Interviewer: The starting design is a nanobody: QVQLVESGGGLVQAGGSLRLSCAVSGRTDILFAMGWFRQAPGKEREFVAGISLIVGRTYVADSAKGRFTISRDNAKNSVYLQMDSLKPEDTALYYCAAREEYVRFSYLGRVNYDYWGQGTQVTVSS

Its target is a DUF4298 domain-containing protein from Thermoprotei: MVGTITISKRTLNSLVKFVKEEIKKLQSELVAIDEELALLETKYGISSDDFLRMLQGEREWDLPEGSEPDIVEWEALLEQKKRLEKELKELRELWRQLQDYNRS

How does the nanobody sit?

Designer: Against the target's helices. In CDR1, I30 rests on target W95 and F32 on Q27. In CDR2, V55 covers target V31 and R57 pairs with E35. In CDR3, E100 pairs with target R92, Y102 meets L30 and D34, and R104 reaches E41. Numbering is sequential along each chain, not an antibody scheme. All structures and outcomes here are computed, without experimental confirmation.

Interviewer: Is predicted binding stronger or weaker with I30D and E101G?

Designer: Much weaker. Binder I30 lay against target W95 while E101 only grazed R92, and the candidate has no reliable pose. Lost hydrophobic contact or a looser loop could be responsible, but the substitutions aren't separated.

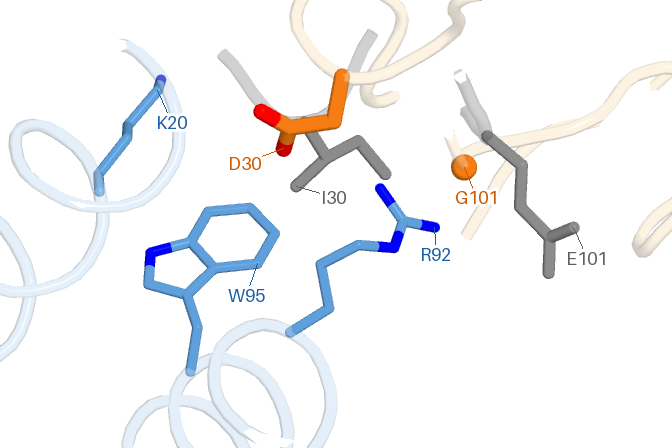
I30D and E101G near target K20, R92 and W95, with old side chains gray, new ones orange and target residues blue. Throughout, dashed lines are the polar contacts of just the one model drawn; the text follows the consensus of the predictions, so the two can differ.

Interviewer: Do F32L and Y107I sacrifice predicted binding strength?

Designer: Yes, a great deal. Binder F32 leaned on target Q27, whereas Y107 had no consistent partner. The candidate cannot be placed with confidence, so contacts can't say which change matters.

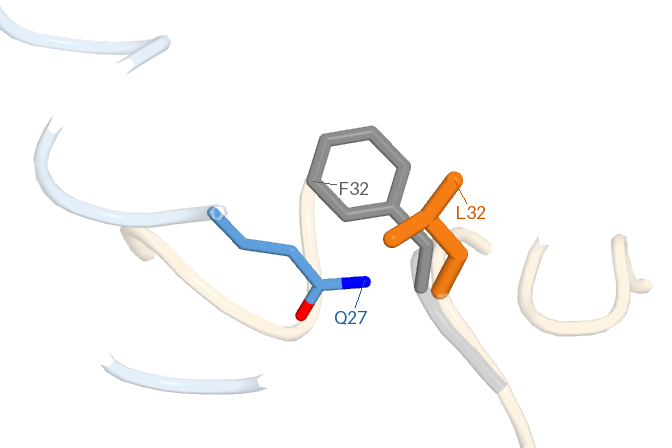
F32L beside target Q27, with the candidate laid onto the earlier pose.

Interviewer: Is predicted binding preserved, improved or reduced following R27H and D29E?

Designer: Improved, making this the running best. Binder R27 sat near target R103, and H27 makes no lasting contact, perhaps relieving repulsion. Binder E29 loses D29's salt bridge to target K20 and only brushes W95. Meanwhile binder I30 gains target K20 and I23, and F32 gains V31. Neither substitution can take sole credit.

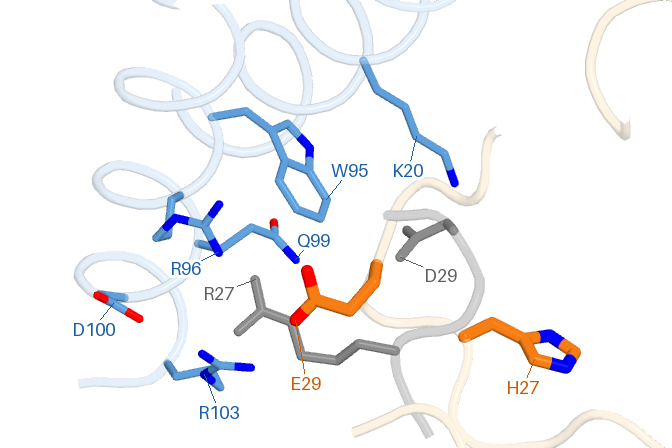
R27H and D29E near target K20, W95 and R103.

Interviewer: Which word fits the R104S candidate's modelled binding, stronger or weaker?

Designer: Far weaker. The arginine formed salt bridges with target D34 and E41; serine instead hydrogen-bonds to K81, and binder Y102 changes its contacts. In this design, at least, the arginine seems to steady the loop.

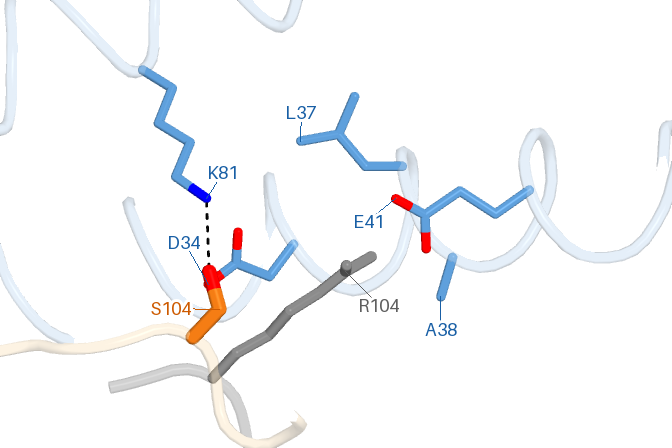
R104S among target D34, E41 and K81.

Interviewer: Does R57E give up predicted strength?

Designer: Yes, it does. A salt bridge with target E35 becomes two neighbouring negative charges, which probably repel. Binder R104 also loses its hydrogen bond to the backbone of target D34.

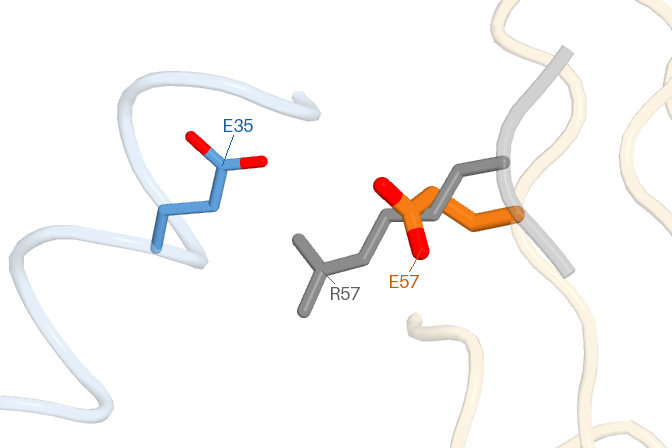
R57E beside target E35.

Interviewer: After S52I, is modelled binding preserved, improved or reduced?

Designer: Improved, and it joins the running best. Serine had no regular contact, whereas isoleucine reaches target V31, plausibly burying more hydrophobic surface. Binder Y102 gains target L88, and F105 gains D34 and E35, although binder I54 leaves Q27 and S28.

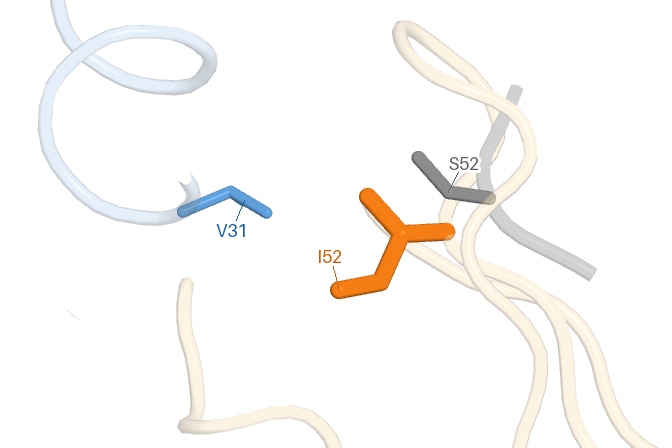
S52I beside target V31.

Interviewer: Is V55T expected to bind more strongly or more weakly?

Designer: More weakly. Valine touched target S28 and V31; threonine keeps only V31, and binder I30 slips off target K20 and I23. A hydroxyl may suit this patch less well than a methyl.

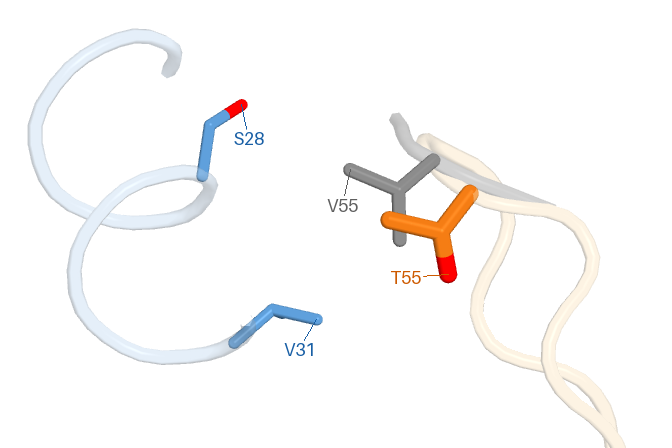
V55T beside target S28 and V31.

Interviewer: Does Y102R cost predicted strength?

Designer: Yes, heavily. Tyrosine nestled among target L30, K81, E85 and L88 and hydrogen-bonded to D34. With arginine, no dependable pose emerges. A flexible, charged chain probably cannot replace that ring.

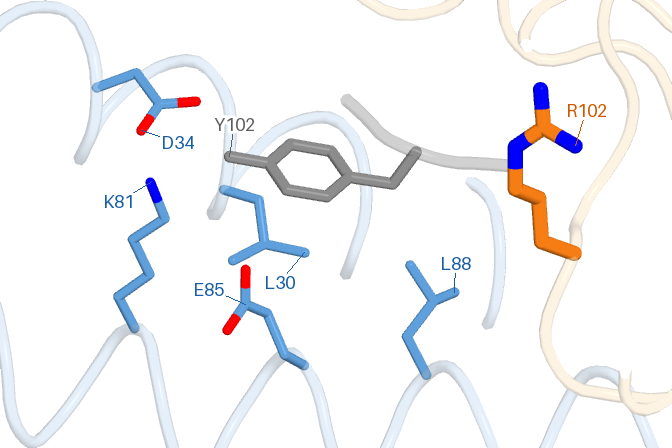
Y102R laid onto the earlier pose, among target L30, D34, K81, E85 and L88.

Interviewer: Do R104H and F105L preserve, improve or reduce computed binding?

Designer: They reduce it sharply. Binder H104 stays against target D34 but lacks the bridge to E41, and L105 loses the phenylalanine's hold on D34 and E35. Either loss could contribute.

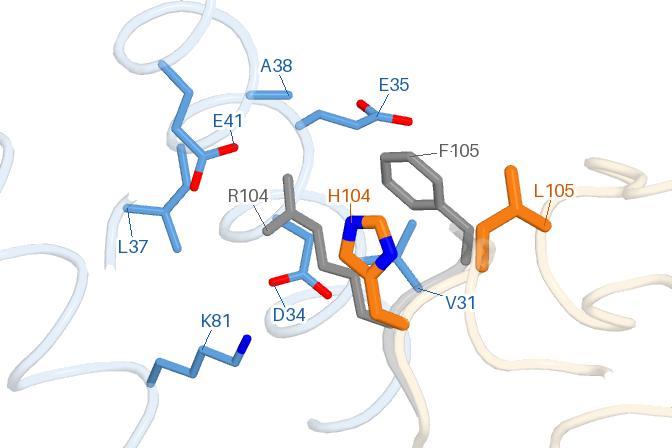
R104H and F105L near target D34, E35 and E41.

Interviewer: For I30D with R104S, is the prediction stronger or weaker binding?

Designer: Neither; about equal, so the running best stays. Binder D30 exchanges packing against target K20, I23 and W95 for a salt bridge with K20, while S104 loses the E41 bridge. The pose shifts, bringing binder E29 to target K24 and F105 to A38. That may compensate for substitutions that each appeared in much poorer candidates.

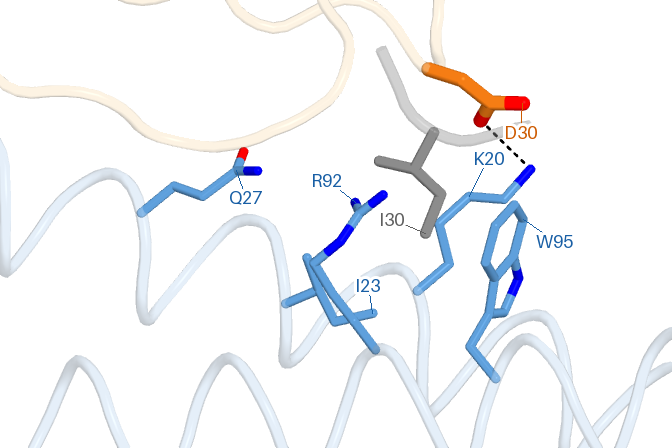
I30D near target K20, I23 and W95.

Interviewer: Do F32Y and R104S sacrifice modelled strength?

Designer: No, it improves, and both are carried forward. Binder Y32 keeps target Q27 but loses V31, while S104 gives up E41 and merely skims D34 and K81. These contacts don't explain the gain. R104S alone did badly before S52I arrived, so its effect may depend on the surrounding sequence.

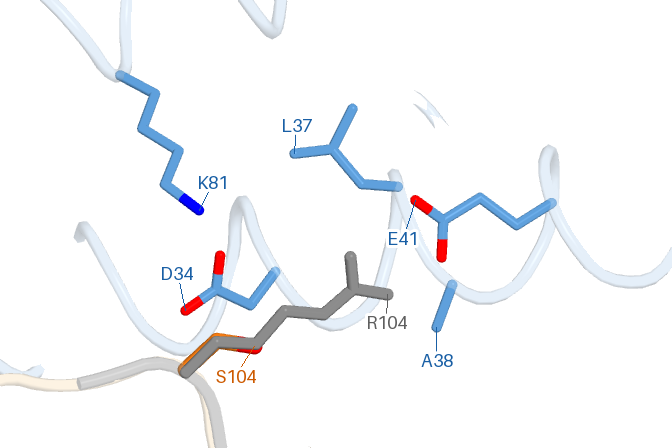
R104S near target D34, E41 and K81.

Interviewer: Is expected binding preserved, improved or reduced with I30F and I54L?

Designer: Reduced. Binder F30 keeps target W95 but moves from K20 and I23 toward R92, R96 and Q99. Binder L54 retains target K24, while I52 loses V31. The larger ring may fit less well, though its effect isn't isolated.

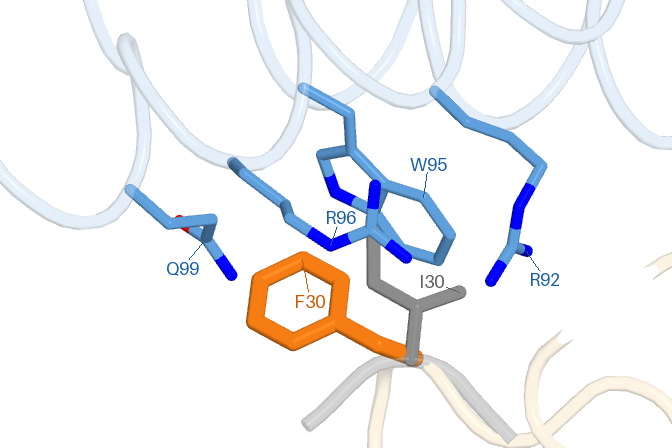
I30F near target R92, W95, R96 and Q99, with the old binder laid onto the new pose.

Interviewer: Pick the word for predicted binding with E100D and Y102E: stronger or weaker?

Designer: Weaker. The shorter binder D100 keeps a backbone hydrogen bond with target R92 but loses the salt bridge. Binder E102 takes over that bridge, adds target Q27 and retains L30 and L88, yet abandons D34, K81 and E85. The exchange apparently falls short.

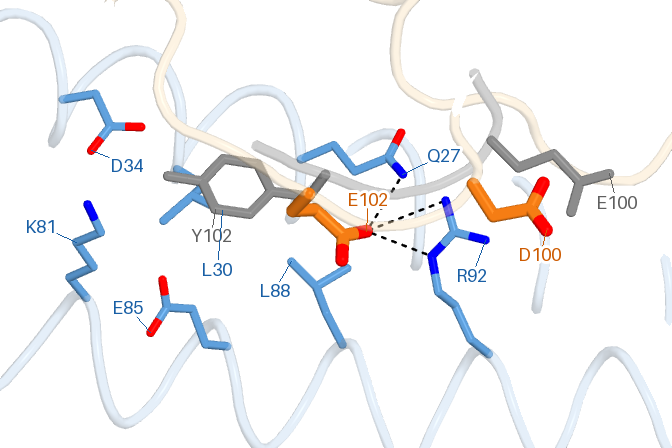
E100D and Y102E among target Q27, L30, D34, L88 and R92.

Interviewer: Is computed strength sacrificed with E100Y and Y102V?

Designer: Yes, severely. Binder Y100 lies against target R92 with no charge to pair with it, and V102 keeps only L30 of the tyrosine's partners. Binder V55, R57 and F105 also lose contacts, suggesting a wider loosening.

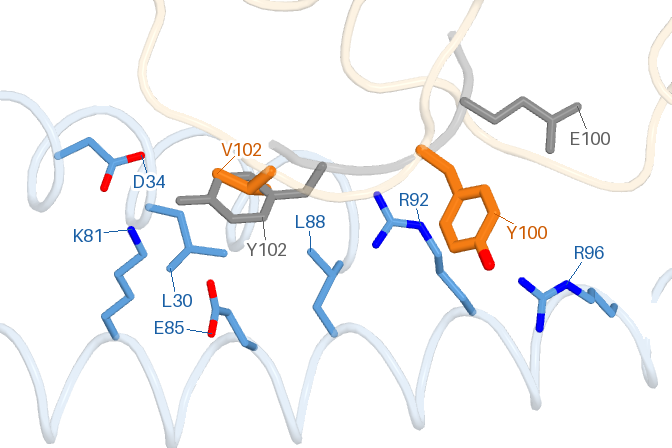
E100Y and Y102V among target L30, D34, L88 and R92.

Interviewer: Do Y102K and S104R leave predicted binding preserved, improved or reduced?

Designer: Greatly reduced, with no trustworthy pose. Binder S104 hardly met the target, and earlier designs accommodated arginine there. Suspicion therefore falls on losing Y102's packing and hydrogen bond, though the pair doesn't prove it.

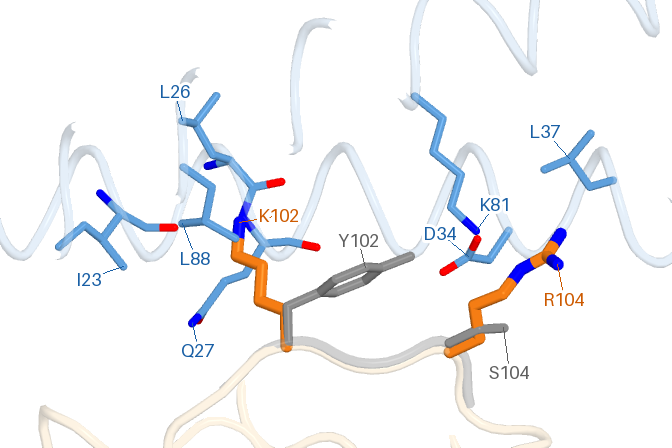
Y102K and S104R laid onto the earlier pose, near target D34, K81 and L88.

Interviewer: Is modelled binding stronger or weaker with I54Q and Y102N?

Designer: Much weaker. Binder position 54 moves from target K24 to Q27, and N102 scarcely reaches L30, E85 and L88. The pose changes, and binder I30 leaves target K20, I23 and W95. Asparagine may be too small for the tyrosine's space, but I54Q could contribute.

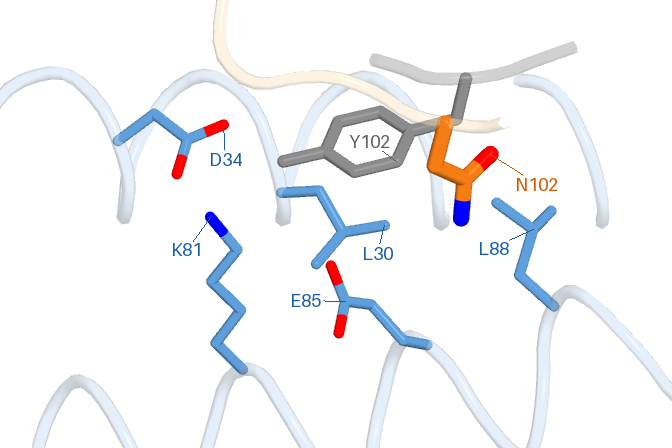
Y102N among target L30, D34, K81, E85 and L88.

Interviewer: Which design is best overall?

Designer: The one carrying R27H, D29E, F32Y, S52I and R104S, predicted to bind far better than the start, with a confidently modelled interface: QVQLVESGGGLVQAGGSLRLSCAVSGHTEILYAMGWFRQAPGKEREFVAGIILIVGRTYVADSAKGRFTISRDNAKNSVYLQMDSLKPEDTALYYCAAREEYVSFSYLGRVNYDYWGQGTQVTVSS

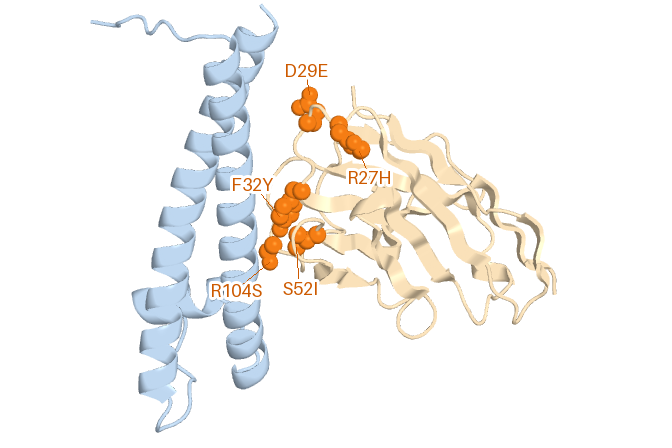
The final complex, with the target pale blue, the binder pale orange and side chains that differ from the start as orange spheres.

Interviewer: What does this target want from a binder?

Designer: The predictions favor tyrosine at binder position 102, packed among target L30, K81, E85 and L88 and hydrogen-bonded to D34. Every candidate replacing it fares worse, though only Y102R changes it alone. They favor hydrophobic I52 and V55 over target V31, and positive R57 facing target E35.

With less direct evidence, they favor binder E100 against target R92, I30 between target K20, I23 and W95, and aromatic rings at binder 32 and 105, against target Q27 and D34 respectively. Near target R103, the best design drops R27 and forms a salt bridge through E29. Binder position 104 appears to depend on context. The predictions argue against facing like charges, making binder 55 polar, and trading the ring at 102 for a small or charged side chain.